A single cysteine sits in the binding site considered here, among valines, prolines, tyrosines and arginines. The target is a pyridoxamine 5'-phosphate oxidase family protein from Actinomadura, possibly one domain of it, and the binder is a 65-residue helical miniprotein. All structures and binding effects come from calculation rather than experiment.

Target: MTNIVKLTKRAETFVSDAQVGVLTTLRPDGTPHSVPVCFTYDSGAGLVRVLTRAASRKARNVIASPGGRATICQVTGPKFLSMEGTAEVSGERARVEEGARWYAKRYAYAPPSPPDRVVIEIAVDRVLDGIS

Starting binder: MLRRIEKEARRVLKEIMKRNGVEYTRLIERDLRKRIRYVKRNASSPEDRAAMKIRMLIHLIAFYL

Structure prediction before any mutation:
């Protein structure tokens, strides 16, 4: 049973900047895979969204592990925010387009739109921060 | 001068994609050109242009890796 955790206003301000975070997912053999990602945080839904292509390792890792965990960590100088939760990938048009709208709002430019574009959604239930 | 900026950005992007096993497709090339046009349209100084170019490249790399 997992509760959705909302970020504080300071944490929401920190992630509103147009920076990349580090997404960590697990490969099928349990080894970690970490890459930079553009991401967004939807405070109303408690969701982190990452747009990518279906063939990417990060997307394949999440697809291969239904109900699996992922983390996003953003560090700027002495401040950091780490968000963790249950990850899912969707190719559904409505969900991908919603992710694209969030992306454009944060990064001020439309995301790439390859034919195999998917959205990774993380339902945030655990937060570590050094923002205060 | 602007064509040189685009050429350098393409060279860097292709190198990073190759090193990380991502095929450089015409879709990636199209995305790069869109982002370079955005930088040209919106940068207010040479320093701002350089920063925006780096940021746009990082965002593009982040999507495709």
């Amino acid at each position: 049973m997992t509760n959705i955790v909302k970020l504080t206003k300071r944490a929401e301000t920190f992630v509103s900047d147009a920076q990349v975070g580090v997404l960590t997912t697990l490969r099928p053999d349990g080894t970690p895979h970490s890459v930079p990602v553009c991401f967004t945080y939807d405070s109303g839904a408690g969701l982190v969204r990452v747009l990518t292509r279906a063939a990417s390792r990060k997307a394949r890792n999440v697809i291969a592990s239904p109900g699996g965990r992922a983390t996003i960590c953003q560090v700027t100088g002495p401040k950091f925010l780490s968000m963790e939760g249950t990850a899912e990938v969707s190719g559904e048009r409505a969900r991908v387009e919603e992710g694209a709208r969030w992306y454009a709002k944060r990064y001020a430019y439309a995301p790439p739109s390859p034919p195999d574009r998917v959205v990774i959604e993380i339902a945030v239930d655990r937060v570590l921060d050094g923002i205060s | 001068m602007l064509r040189r900026i685009e050429k350098e950005a393409r060279r860097v992007l292709k190198e990073i994609m190759k090193r990380n096993g991502v095929e450089y497709t015409r879709l990636i090339e199209r995305d790069l050109r869109k982002r370079i046009r955005y930088v040209k349209r919106n940068a207010s100084s040479p320093e701002d242009r350089a920063a925006m170019k780096i940021r746009m490249l990082i965002h593009l790399i982040a999507f495709y890796l």

Each variant carries substitutions in the binder and is compared with the parent, the best design so far.

## Variant 1

What do Y38W in helix 2 and A62S and F63Y in helix 3 do together?

Result: Predicted binding is greatly reduced. Binder Trp38 loses the tyrosine's hydrogen bond to the backbone of target Ala108. Ser62 and Tyr63 gain bonds to the backbones of target Pro36 and Pro112, but burying hydroxyls may cost more than those bonds repay.

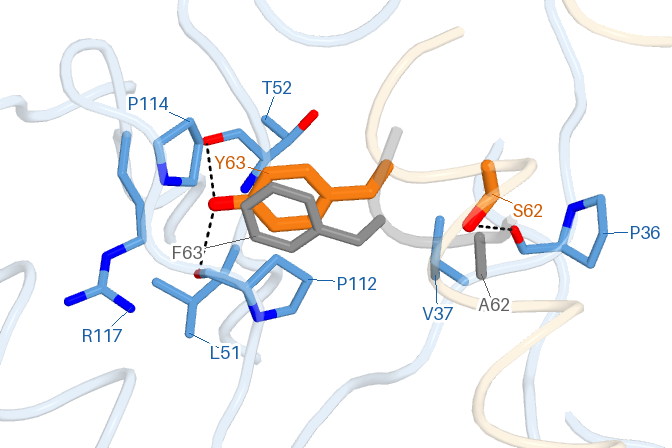
F63Y and A62S near target Pro36, Val37, Leu51 and Pro112, with old side chains gray, new ones orange and target residues blue. Dashes in these pictures mark polar contacts in a single prediction; the text follows the consensus of the predictions, so the two can differ.

## Variant 2

How do H59Q and A62L, both in helix 3, fare?

Result: Predicted binding is essentially unchanged, and the parent stays. Binder Gln59 touches target Cys38 and Tyr107, as histidine did. Leu62 reaches target Val20 and Pro36 but loses alanine's backbone bond to target Lys58, perhaps an even trade.

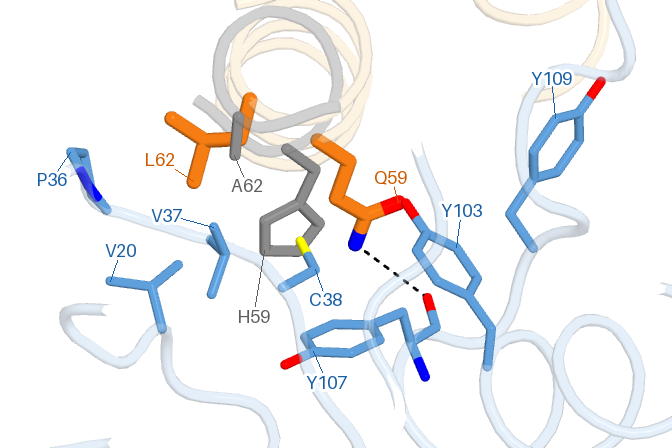
A62L and H59Q near target Val20, Pro36, Cys38 and Tyr107.

## Variant 3

What about H59L and Y64D, in the same helix?

Result: The variant ranks lower. Binder Leu59 trades target Tyr107 for Val20 and Val37, and the pose shifts. Asp64 forms a salt bridge with target Arg53, which may not replace tyrosine's backbone bond to that arginine and its contact with target Pro112.

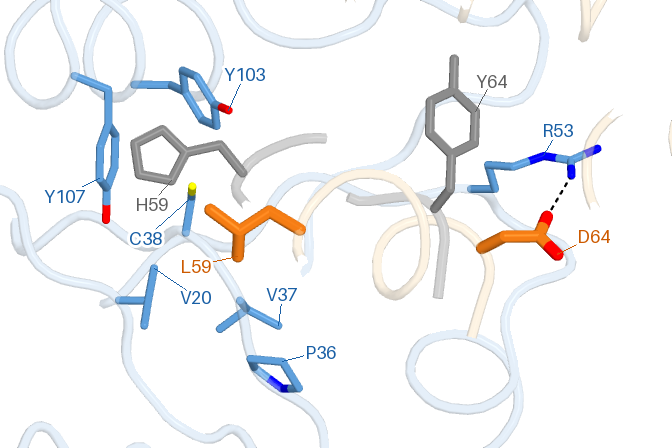
H59L and Y64D near target Val20, Cys38, Arg53 and Tyr107.

## Variant 4

What follows from R35H in helix 2 and L65F at the tail?

Result: By the model, this variant is far less likely to bind. Binder Arg35 had hydrogen-bonded to target Tyr103 and the Ala110 backbone, while Leu65 only grazed the surface. No reliable pose emerges, so the cause is unclear.

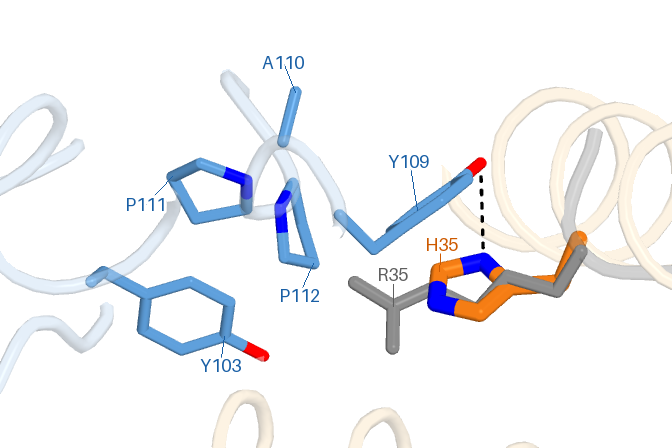
R35H near target Tyr103, Tyr109 and Ala110.

## Variant 5

What happens with N20A, R35M and I58L, one in each helix?

Result: Predicted binding is improved, and this becomes the parent. Binder position 20 stays clear of the target, Met35 gives up arginine's contacts, and Leu58 meets target Val20 as isoleucine did. Binder Leu65 now rests on target Val35 and Pro36. That nonpolar contact may help, but no single substitution can be credited.

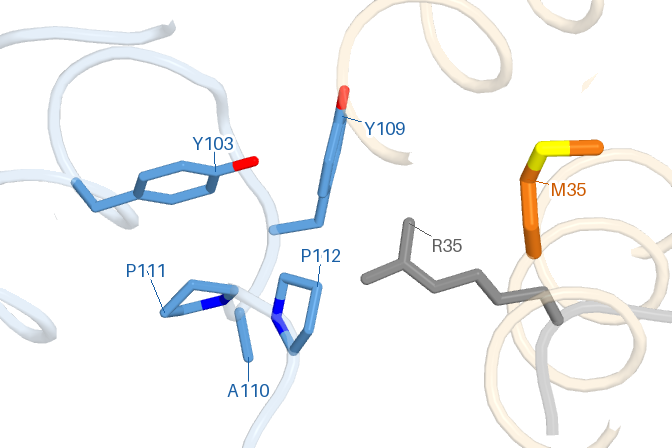
R35M near target Tyr103, Tyr109 and Ala110.

## Variant 6

How does this parent take H59Q, A62L and Y64F in helix 3?

Result: The set is predicted to weaken binding sharply. Binder Gln59 lacks the hydrogen bond that histidine makes to target Tyr109 in this parent. Leu62 and Phe64 lose backbone bonds to target Lys58 and Arg53, and Phe64 leaves target Pro112 as the pose moves. The first two substitutions were neutral earlier, which casts suspicion on Y64F, though the parent differs.

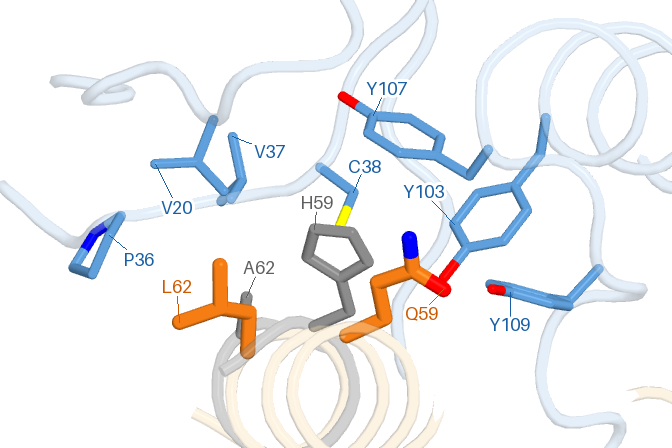
H59Q and A62L near target Val20, Pro36, Cys38 and Tyr109.

## Variant 7

What do D48K, R55K and F63L do to helix 3?

Result: The variant is far inferior by the score, with no dependable pose. Binder Asp48 had no stable contact, and Arg55 touched target Phe14. Phe63 sat among target Leu51, Thr52, Pro112, Pro114 and Arg117, a pocket that leucine may fill poorly.

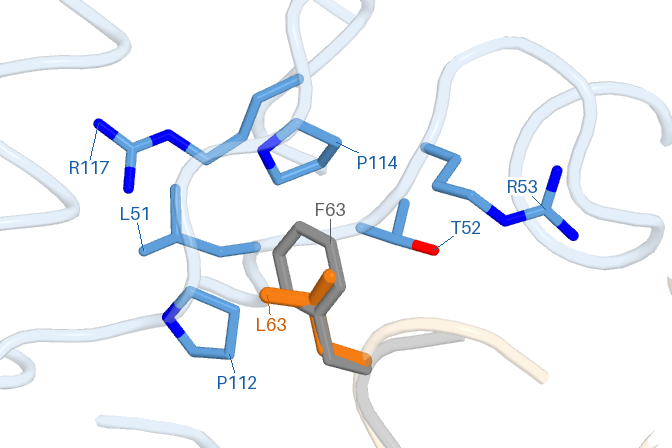
F63L near target Leu51, Thr52, Pro112, Pro114 and Arg117.

## Variant 8

What comes of D31N in helix 2 with Y64L in helix 3?

Result: It ranks much lower. Binder Asn31 still touches target Pro112. Leu64 keeps the backbone bond to target Arg53 but loses the ring's packing against Arg53 and Pro112, suggesting that a flat side chain fits better. Binder Tyr38 also lets go of target Ala108 and Tyr109.

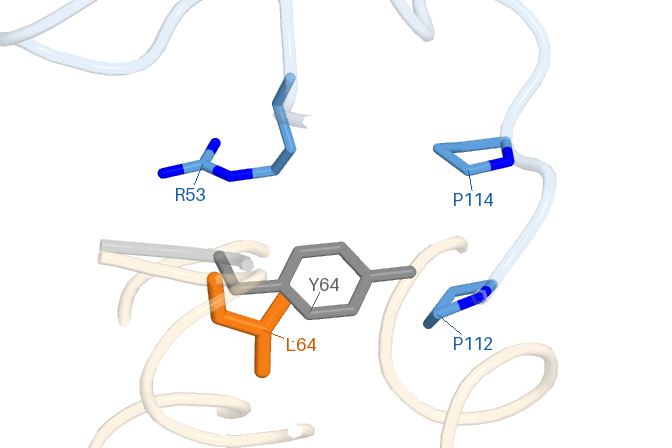
Y64L near target Arg53, Pro112 and Pro114.

## Variant 9

How do D48M, M52I and R55Y in helix 3 compare?

Result: Predicted binding is strongly reduced. Binder Met48 makes no lasting contact, and positions 52 and 55 both leave target Phe14. Tyr55 hydrogen-bonds to the backbone of target Ala18 instead. Binder Leu58 loses target Val20, so the disturbance seems to travel along the helix.

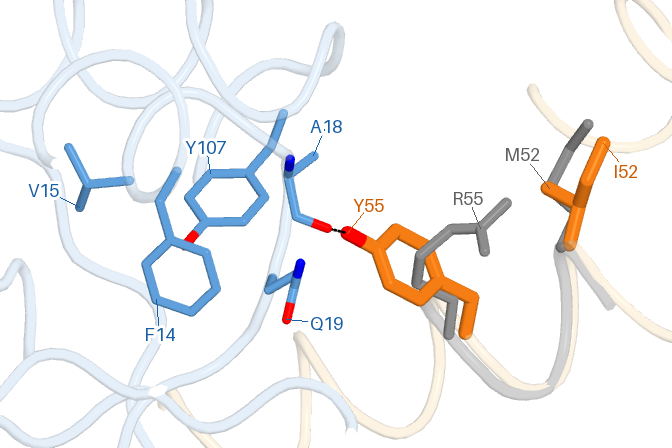
R55Y and M52I near target Phe14 and Ala18.

## Variant 10

What if helix 3 carries D48N, F63I and Y64L?

Result: Binding becomes much less likely, by the model, and no trustworthy pose is found. Binder Asp48 was not a contact, whereas the rings at 63 and 64 both lay against target Pro112. Aromatic rings stack well on proline, and aliphatic replacements probably lose that fit.

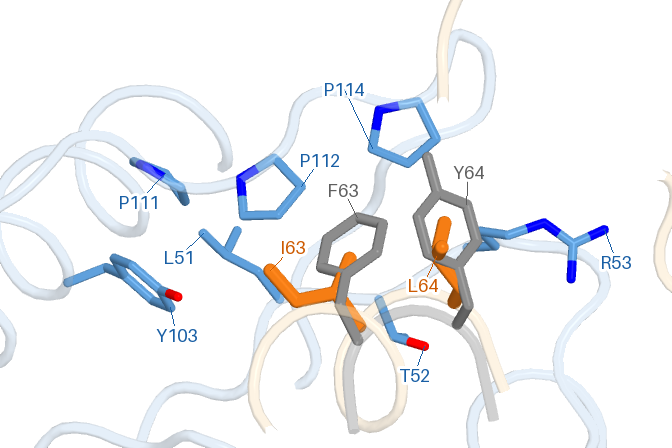
F63I and Y64L near target Leu51, Arg53, Pro112 and Pro114.

## Variant 11

Do N42Q in helix 2 and D48F in helix 3 matter?

Result: The variant is inferior by the score. Neither position holds a steady contact before or after, so the contacts do not explain the drop.

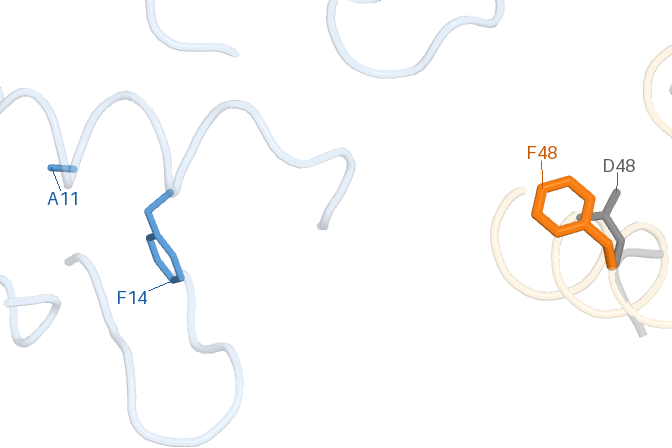
D48F with target Ala11 and Phe14.

## Variant 12

What is the effect of L27D in helix 2 and M52N in helix 3?

Result: Predicted binding is greatly reduced, and the pose is uncertain. Binder Leu27 had touched target Pro115, and Met52 target Phe14. Small polar side chains probably suit these nonpolar partners poorly.

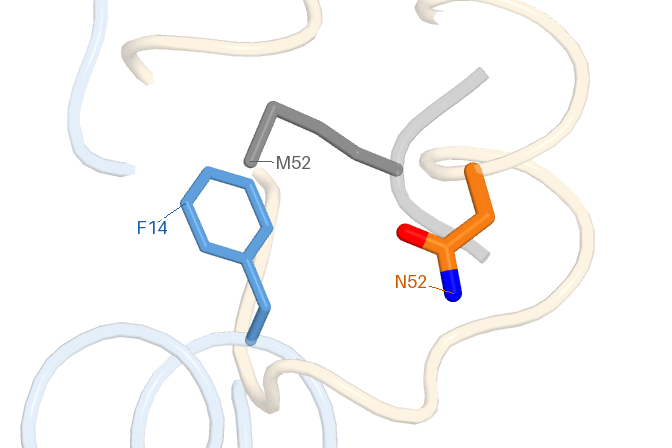
M52N near target Phe14, with the variant laid onto the parent's pose.

## Variant 13

How does helix 2 respond to D31M and Y38W?

Result: The pair is predicted to weaken binding. Binder Met31 keeps contact with target Pro112, and Trp38 with target Tyr109. Tryptophan again loses the hydrogen bond to the target's Ala108 backbone, which may outweigh new contacts made by helix 3.

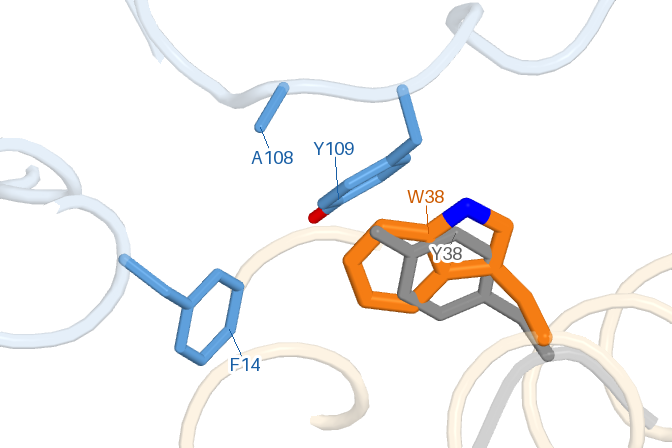
Y38W near target Ala108 and Tyr109.

## Variant 14

What about D31N and N42D in helix 2, with L65R at the tail?

Result: It ranks far lower and has no well-defined pose. Binder Asp31 had touched target Pro112, and Asn42 had no steady partner. Leu65 lay on target Val35 and Pro36, a nonpolar patch where a charge may be unwelcome.

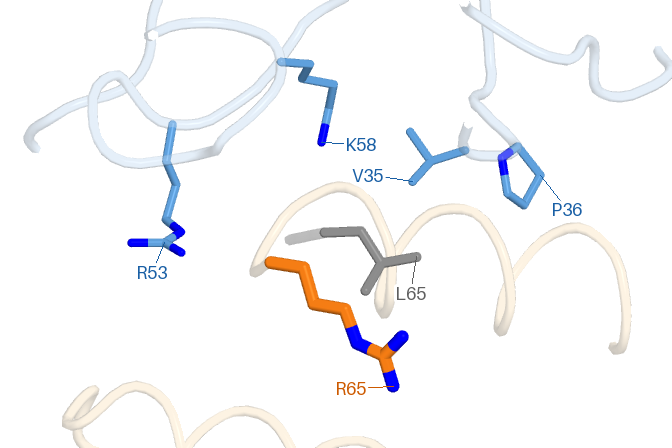
L65R near target Val35, Pro36, Arg53 and Lys58.

## Variant 15

Where do R30L in helix 2, Y64D in helix 3 and L65V at the tail lead?

Result: This variant is far inferior by the score. Binder Leu30 loses arginine's glancing contact with target Ser113 and Pro114, while Val65 keeps target Val35 and Pro36. Asp64 again pairs with target Arg53 but leaves Pro112, and again the pose shifts. Charge pairing seems a poor replacement for the ring.

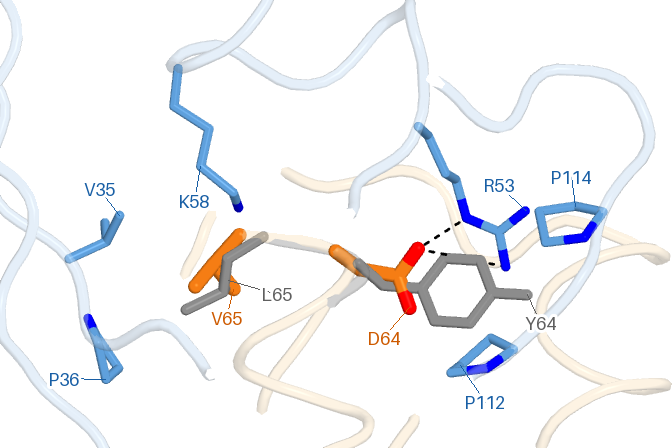
L65V and Y64D near target Val35, Pro36, Arg53 and Pro112.

## Variant 16

What do L27Y in helix 2 and H59Q in helix 3 bring?

Result: They are predicted to strengthen binding, and the variant becomes the parent. Binder Tyr27 covers target Pro114 and Pro115, where leucine reached only Pro115. Gln59 keeps target Cys38 but leaves Tyr107 and Tyr109, while binder Met35 gains a backbone bond to target Tyr109. Broader cover of the prolines is a plausible cause, though L27Y is never tested alone.

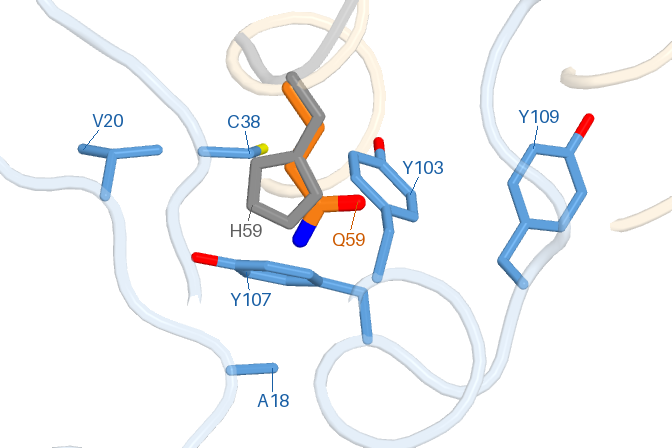
H59Q near target Cys38, Tyr107 and Tyr109.

## Variant 17

How do R55Q and F63Y in helix 3 fare on this parent?

Result: Predicted binding is sharply reduced. Binder Gln55 bonds to the backbone of target Ala18, which arginine only brushed. Tyr63 keeps the pocket contacts and adds hydrogen bonds to the backbones of target Thr52 and Pro112. Both variants with F63Y fall steeply, hinting that the pocket disfavors a hydroxyl.

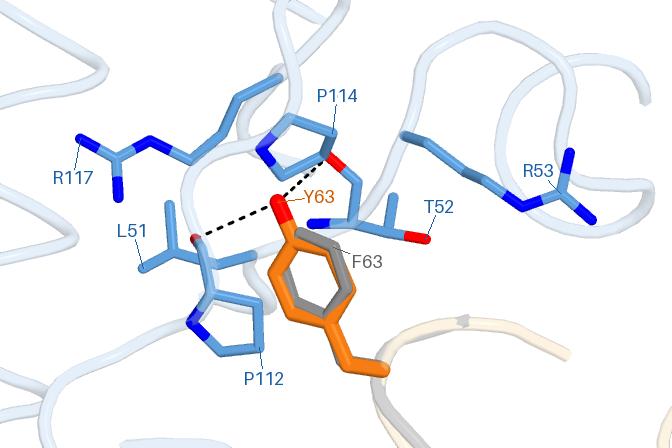
F63Y near target Leu51, Thr52, Pro112, Pro114 and Arg117.

## Variant 18

What happens with K18G, M35R and A62L, one in each helix?

Result: The variant ranks lower. Binder Gly18, like lysine, has no steady contact, though glycine may destabilize its helix. Arg35 trades a backbone bond to target Tyr109 for packing there and a bond to the Ala110 backbone. Leu62 loses the bond to target Lys58 and reaches Val20, possibly crowding out binder Leu58, which leaves target Val20 and Pro36.

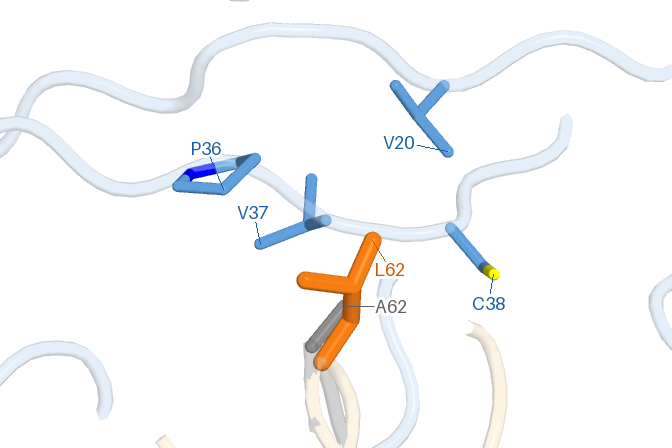
A62L near target Val20, Pro36 and Val37.

## What the target wants

The best design is variant 16, carrying N20A, L27Y, R35M, I58L and H59Q. It ranks far higher than the start, and its interface is predicted with confidence.

Final binder: MLRRIEKEARRVLKEIMKRAGVEYTRYIERDLRKMIRYVKRNASSPEDRAAMKIRMLLQLIAFYL

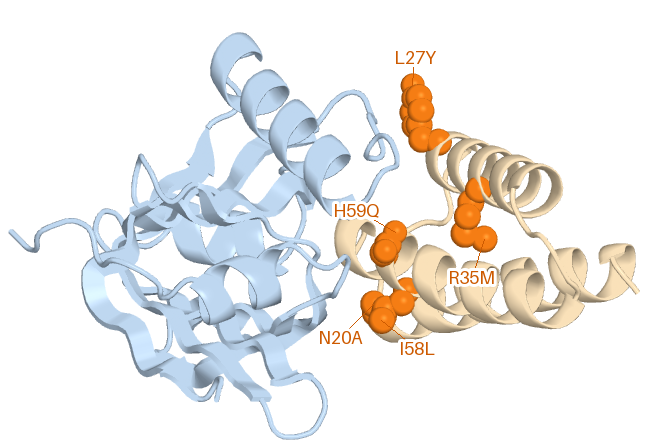
The final complex, target pale blue and binder pale orange, with side chains that differ from the start as orange spheres.

Because substitutions came in groups, preferences at single positions are inferences. The predictions favor binder Phe63 in the pocket of target Leu51, Thr52, Pro112, Pro114 and Arg117, with Tyr64 against target Arg53 and the prolines. Every variant altering either ring ranks lower.

They also favor a small Ala62 that keeps its backbone bond to target Lys58, flanked by nonpolar Leu58 and Leu65 on target Val20, Val35 and Pro36. Glutamine is accepted at binder position 59, beside target Cys38. On helix 2, the favored set is Tyr27 over target Pro114 and Pro115, Asp31 by target Pro112, and Met35 and Tyr38 at target Tyr109.

The predictions disfavor tryptophan at binder position 38, charges facing the nonpolar patches, and trading a well-seated ring for a salt bridge. Added hydrogen bonds do not by themselves secure better predicted binding.